Mutating a nanobody against a Streptomyces carrier domain-containing protein

Target sequence: MTTPDPELLAVVRRHLPELTEDTEITEDSPLAELGLDSMRAVDVLFDIEDTFGVSLPDAALRPDTFNSLGGLRAALEQARVSA

Starting nanobody, numbered sequentially like the target: QVQLAESGGGLVQAGGSLRLSCAASGRTDSISRMGWFRQAPGKERDFVAGITLYSGRTYYADSVKGRFTITRDNYKNTLYLQMDSLKPEDTAVYYCKGIWPISPYFEFGSVWGQGTLVTVSS

All structures and binding outcomes here are computed predictions, not measurements.

Suppose the binder takes tyrosine in place of Gly50 in CDR2 and asparagine in place of Phe106 in CDR3, starting from a design with no reliable pose. What happens to predicted binding? It decreases, and the starting design remains the incumbent. The mutant has no reliable pose either, so contacts cannot explain the difference.

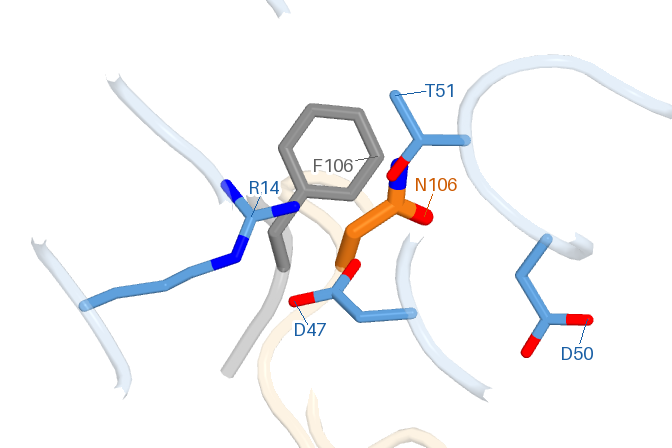
Asparagine in place of Phe106 near target Arg14, Asp47 and Asp50, with the old binder laid onto the new pose (old side chain gray, new orange, target residues blue). Each close-up shows one of several predicted models, with close polar atoms joined by dashes; the discussion ignores those that don't recur across predictions.

With phenylalanine in place of Arg33 in CDR1, and aspartate and lysine in place of Glu107 and Gly109 in CDR3, none of which has dependable contacts yet, does predicted binding go down? No, it rises sharply, and this mutant becomes the incumbent. Phe33 rests against target Phe46, while Asp107 and Lys109 make no lasting contact. An aromatic ring plausibly suits that hydrophobic spot better than a charge, though no mutation is tested alone.

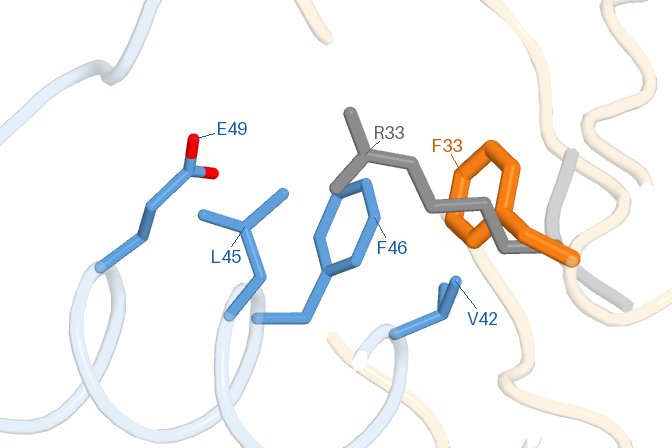
Phenylalanine in place of Arg33, with target Val42, Leu45, Phe46 and Glu49.

Binder Phe106 sits against target Ala32, Leu36, Asp37, Ser38, Ala41 and Phe66, and its backbone hydrogen-bonds to Ser38. Is it true, as a colleague thinks, that glycine in place of Phe106 weakens predicted binding? Yes, greatly. The pose becomes uncertain, probably because glycine leaves this largely nonpolar pocket empty and loosens the loop.

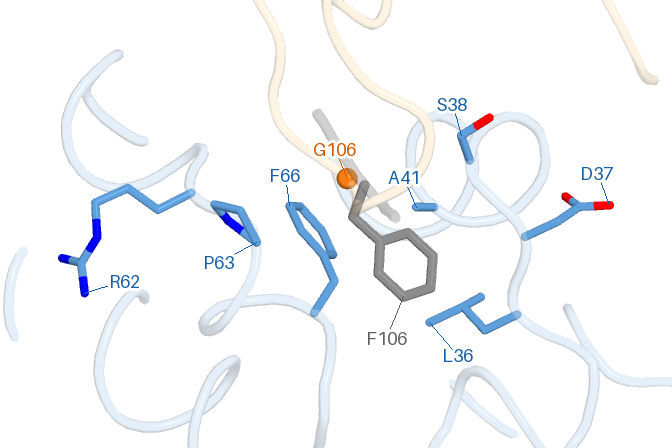
Glycine in place of Phe106, with target Leu36, Ser38, Ala41 and Phe66.

Binder Ser32 in CDR1 touches target Val42, while Trp100 in CDR3 has no stable contact. What happens with leucine in place of Ser32 and alanine in place of Trp100? Predicted binding increases, and both mutations carry forward. Leu32 reaches target Ser38, Met39 and Val42, and Ala100 stays uninvolved. Binder Phe108 gains a backbone-to-backbone hydrogen bond with target Leu61, although binder Tyr54 loses its hydrogen bond to target Arg40 and contact with Asp43, and binder Pro101 leaves target Ser38. Leucine's wider hydrophobic coverage may help, but so may removing the tryptophan.

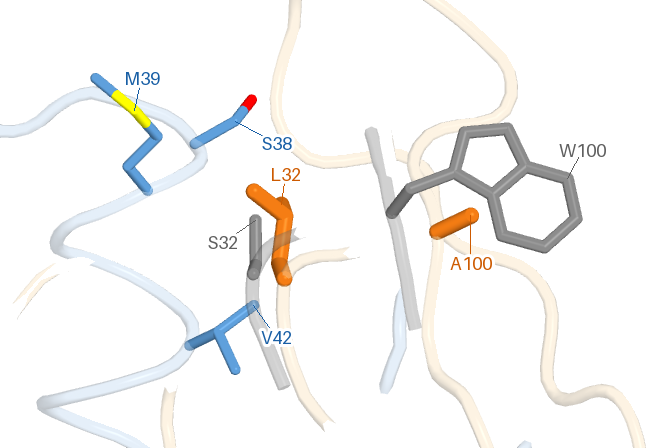
Leucine in place of Ser32 and alanine in place of Trp100, with target Ser38, Met39 and Val42.

Binder Phe33 lies on target Phe46, and Arg57 in CDR2 forms a salt bridge with target Asp47 near the like-charged Arg14. With tyrosine in place of Phe33 and lysine in place of Arg57, does predicted binding go down? Yes, it drops steeply. Tyr33 touches target Val42 and Phe46, but Lys57 loses the bridge and only grazes His15. Binder Thr52 and Tyr54 lose contact with target Val42 and Arg40 respectively, and binder Ser55 loses a hydrogen bond to Asp43. Either conservative change could be unsettling CDR2.

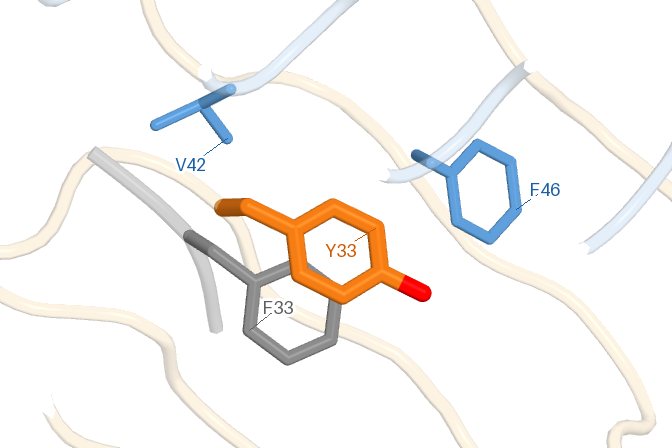
Tyrosine in place of Phe33, with target Val42 and Phe46.

Binder Leu32 covers target Ser38, Met39 and Val42, and Ser110 in CDR3 hydrogen-bonds to target Asp58. Is a colleague correct that phenylalanine in place of Leu32 and arginine in place of Ser110 give poorer predicted binding? Yes, far poorer, and no dependable pose remains. Both side chains grow, so crowding at either site is a reasonable guess.

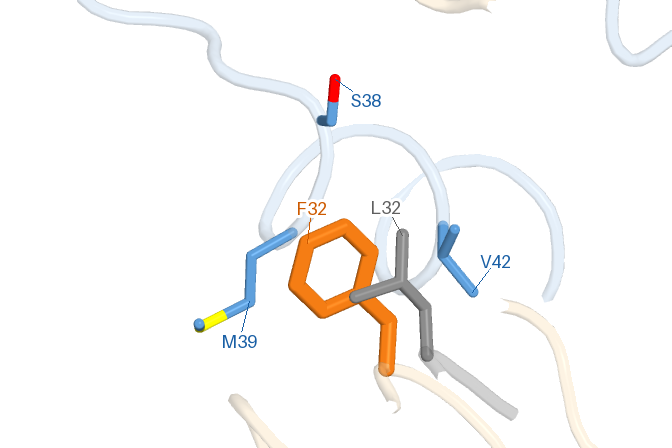
Phenylalanine in place of Leu32, with target Ser38, Met39 and Val42.

Binder Tyr54 in CDR2 leans on target Met39 and Arg40, while binder Arg57 and Lys97 (CDR3) form salt bridges with target Asp47 and Asp58. What follows from tryptophan in place of Tyr54, methionine in place of Arg57 and leucine in place of Lys97? Predicted binding decreases greatly. Trp54 keeps the old contacts and hydrogen-bonds to target Asp43 and the Met39 backbone, but Met57 only brushes His15 and Asp43, and Leu97 has no steady partner. Nearby contacts rearrange too. Losing two salt bridges likely outweighs the gains.

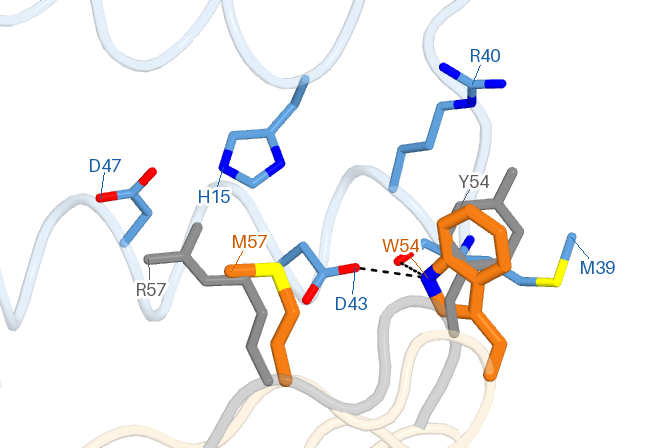
Tryptophan in place of Tyr54 and methionine in place of Arg57, with target Met39, Arg40, Asp43 and Asp47.

With tyrosine in place of Phe33, which touches target Phe46, and arginine in place of Tyr54, which touches target Met39 and Arg40, does predicted binding go down? Yes, a long way, despite a new salt bridge from binder Asp107 to target Arg62. Arg54 retains only Met39, perhaps repelled by Arg40. Tyr33 again adds target Val42 while binder Thr52 loses it, hinting that the hydroxyl crowds its neighbor, though tyrosine is never tested alone.

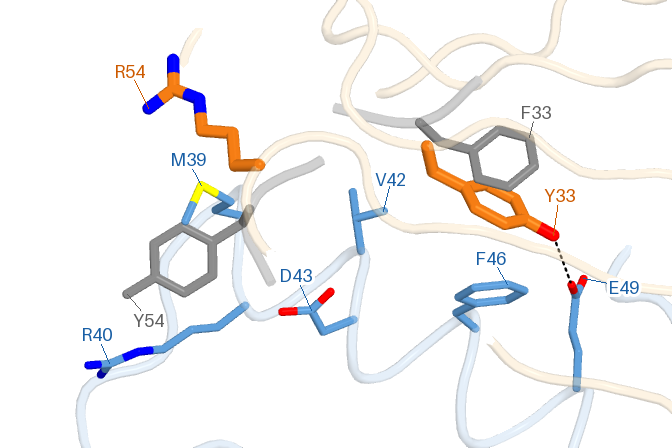
Arginine in place of Tyr54 and tyrosine in place of Phe33, with target Met39, Arg40, Val42 and Phe46.

Binder Leu32 and Tyr54 share target Met39, and binder Phe106 fills the pocket by target Phe66. Do isoleucine in place of Leu32, threonine in place of Tyr54 and leucine in place of Phe106 weaken predicted binding, as a colleague suspects? Yes, severely, leaving no trustworthy pose. Two rings vanish and a third contact changes shape, so packing probably suffers, but the blame cannot be divided.

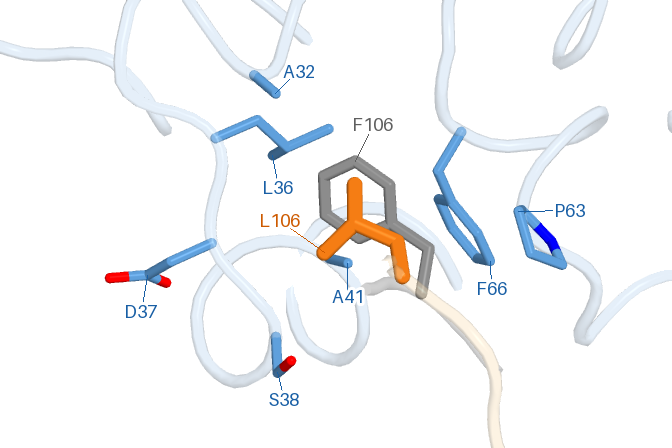
Leucine in place of Phe106, with target Ala32, Leu36, Ala41 and Phe66.

What happens with tyrosine alone in place of Ser110, the binder residue that hydrogen-bonds to target Asp58? Predicted binding decreases. Tyr110 lies against target Asp58 and Leu61 and bonds to the Asp58 backbone. However, binder Asp107 loses target Pro63, and binder Phe108 loses its backbone bond to Leu61. The bulky ring seems to gain contacts by displacing the rest of CDR3.

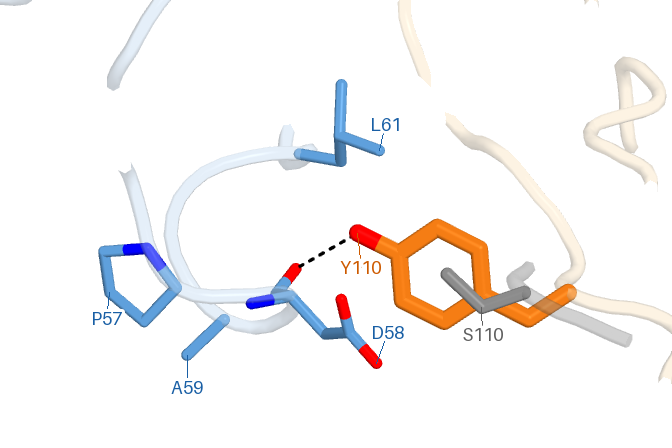
Tyrosine in place of Ser110, with target Asp58 and Leu61.

With threonine in place of Phe106, whose ring sits among target Ala32, Leu36, Ala41 and Phe66, does predicted binding go down? Yes, it falls heavily, and the pose is no longer reliable. Like glycine, threonine is probably too small to fill the pocket, and it brings a polar hydroxyl.

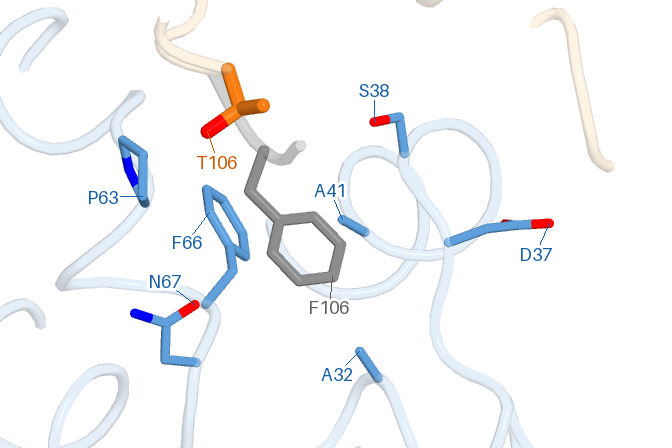
Threonine in place of Phe106 near target Ala32, Ala41 and Phe66, with the mutant laid onto the earlier pose.

Binder Pro104 in CDR3 and the pocket-filling Phe106 both hydrogen-bond to target Ser38 through their backbones. Is a colleague right to expect weaker binding with asparagine in place of Pro104 and glutamine in place of Phe106? Yes, predicted binding is much weaker, with no settled pose. A polar amide probably suits the pocket poorly, and losing proline may also relax the loop.

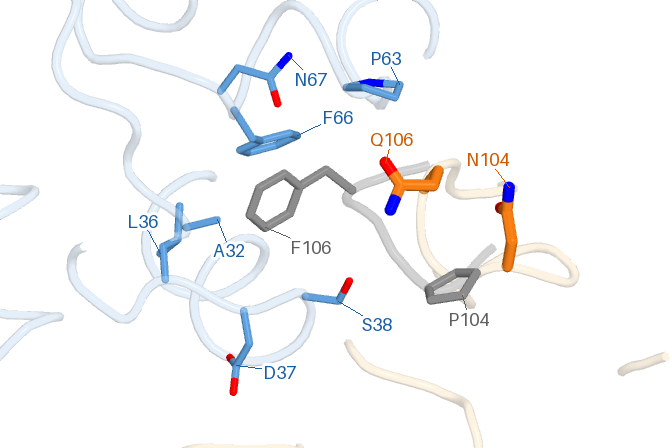
Glutamine in place of Phe106 and asparagine in place of Pro104 near target Leu36, Ser38 and Phe66, with the mutant laid onto the earlier pose.

What happens with alanine in place of Ser110, the binder's hydrogen-bond partner for target Asp58? Predicted binding increases, making this mutant the incumbent. Ala110 simply nestles against Asp58, so the serine's bond is dispensable. Taken with the tyrosine mutant, this suggests that a small side chain lets CDR3 sit properly.

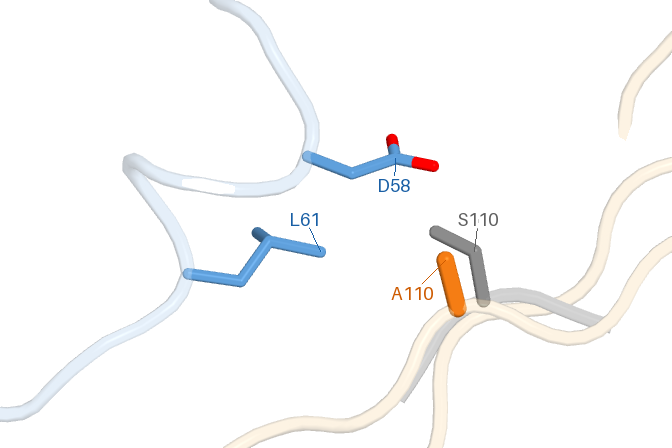
Alanine in place of Ser110, with target Asp58 and Leu61.

With threonine in place of Ser103, a CDR3 residue lacking any steady target contact, does predicted binding go down? No, it holds about steady, and the incumbent stays. Thr103 merely skims target Ser38, so the added methyl group apparently has little to do.

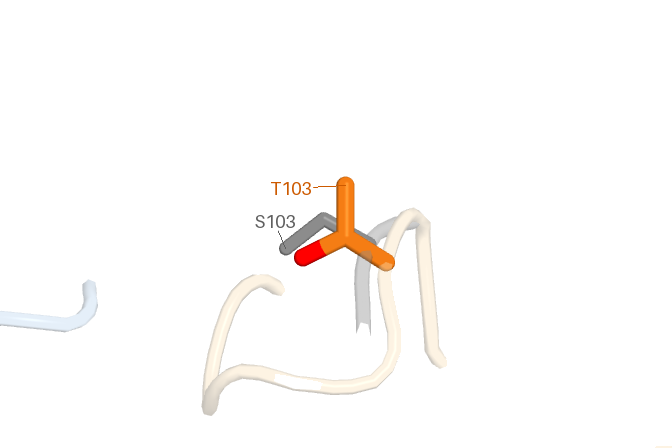
Threonine in place of Ser103, with no target residue close enough to be drawn.

Binder Thr58 in CDR2 has no regular partner, and Tyr105 in CDR3 only grazes target Ser38 and Pro63. Is it true, as a colleague thinks, that lysine in place of Thr58 and leucine in place of Tyr105 weaken binding? No, predicted binding is comparable, and neither mutation is kept. Lys58 stays free, Leu105 lightly touches the pocket's rim, and binder Phe106 adds target Pro63. Both mutated positions appear peripheral.

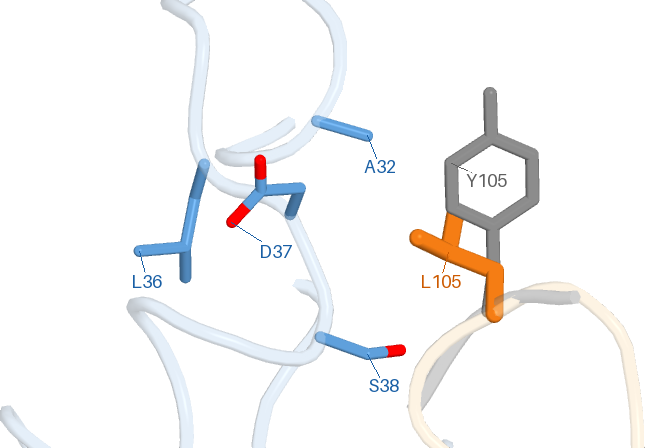
Leucine in place of Tyr105, with target Ala32, Leu36, Asp37 and Ser38.

Binder Phe33 meets target Phe46, binder Tyr54 meets target Met39 and Arg40, and binder Phe106 occupies its pocket, now also touching target Asn67. What happens with leucine in place of Phe33, tryptophan in place of Tyr54 and methionine in place of Phe106? Predicted binding decreases sharply. The pose shifts: Leu33 scarcely reaches Phe46, Trp54 trades Arg40 for Asp43, and Met106 misses Ala32, Leu36 and Asn67. Binder Leu32 also loses target Ser38 and Met39. Despite new contacts elsewhere, flexible chains seem to replace the two phenylalanine rings poorly.

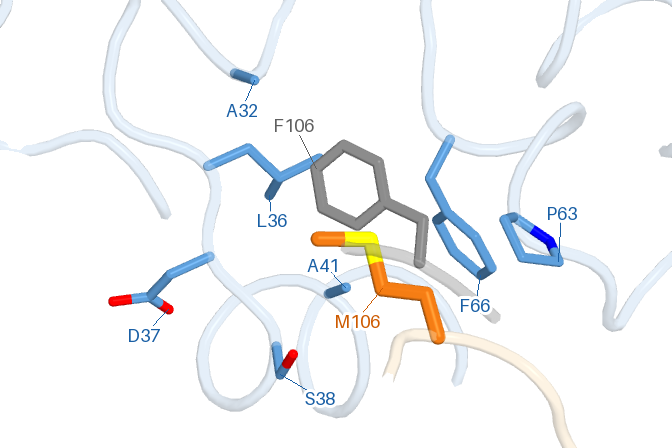
Methionine in place of Phe106, with target Ala32, Leu36, Ala41 and Phe66.

Binder Arg57 now bridges target Asp47 and Asp50, binder Tyr59 in CDR2 lies across those two and Phe46, and binder Ile99 in CDR3 touches target Phe46 and Leu61. With phenylalanine in place of Arg57, isoleucine in place of Tyr59 and leucine in place of Ile99, does predicted binding go down? Yes, substantially. Phe57 meets both aspartates without balancing their charge, Ile59 loses Asp47, Leu99 loses Phe46, and binder Thr52 leaves target Val42. Lost salt bridges and thinner packing probably both contribute.

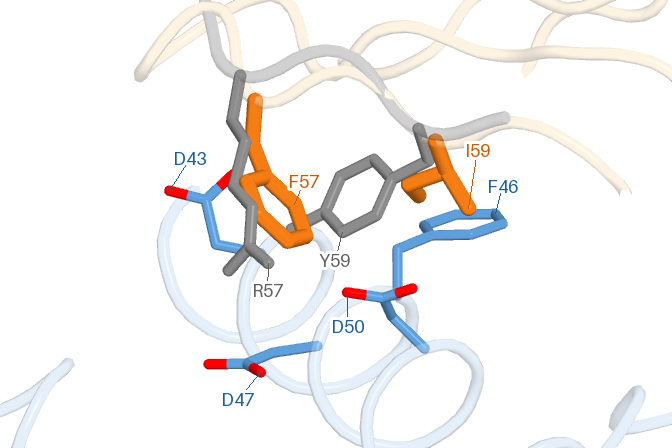
Isoleucine in place of Tyr59 and phenylalanine in place of Arg57, with target Phe46, Asp47 and Asp50.

The best design is the last incumbent, carrying Leu32, Phe33, Ala100, Asp107, Lys109 and Ala110. It has a confidently modelled interface and far better predicted binding than the start.

Final sequence: QVQLAESGGGLVQAGGSLRLSCAASGRTDSILFMGWFRQAPGKERDFVAGITLYSGRTYYADSVKGRFTITRDNYKNTLYLQMDSLKPEDTAVYYCKGIAPISPYFDFKAVWGQGTLVTVSS

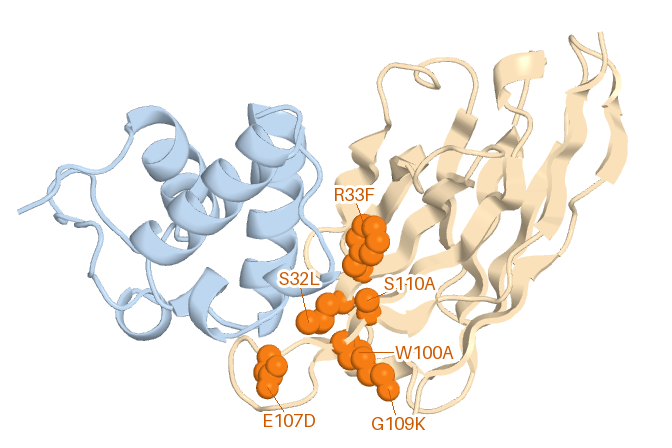
The final complex, with the target pale blue, the binder pale orange and side chains that differ from the start as orange spheres.

Against this target, the predictions favor hydrophobic coverage of the helix from Ser38 to Phe46 and the pocket beside Phe66. The best-supported need is phenylalanine at binder position 106, where glycine or threonine alone undoes the pose. Binder Leu32 covers target Met39 and Val42, binder Phe33, Tyr59 and Ile99 surround target Phe46, binder Tyr54 lies on target Met39 and Arg40, and binder Phe108 both packs against target Leu61 and bonds to its backbone.

Around that core, the predictions favor polar partners for the target's acidic residues: binder Thr52 and Ser55 for Asp43, Arg57 for Asp47 and Asp50, and Lys97 and framework Trp112 for Asp58. Most of these assignments rest on contacts or combined mutations. Binder position 110 does best small, while 58, 103 and 105 tolerate the changes tried. The predictions argue against shrinking Phe106, giving up the salt bridges, or adding bulk that wins local contacts at its neighbors' expense.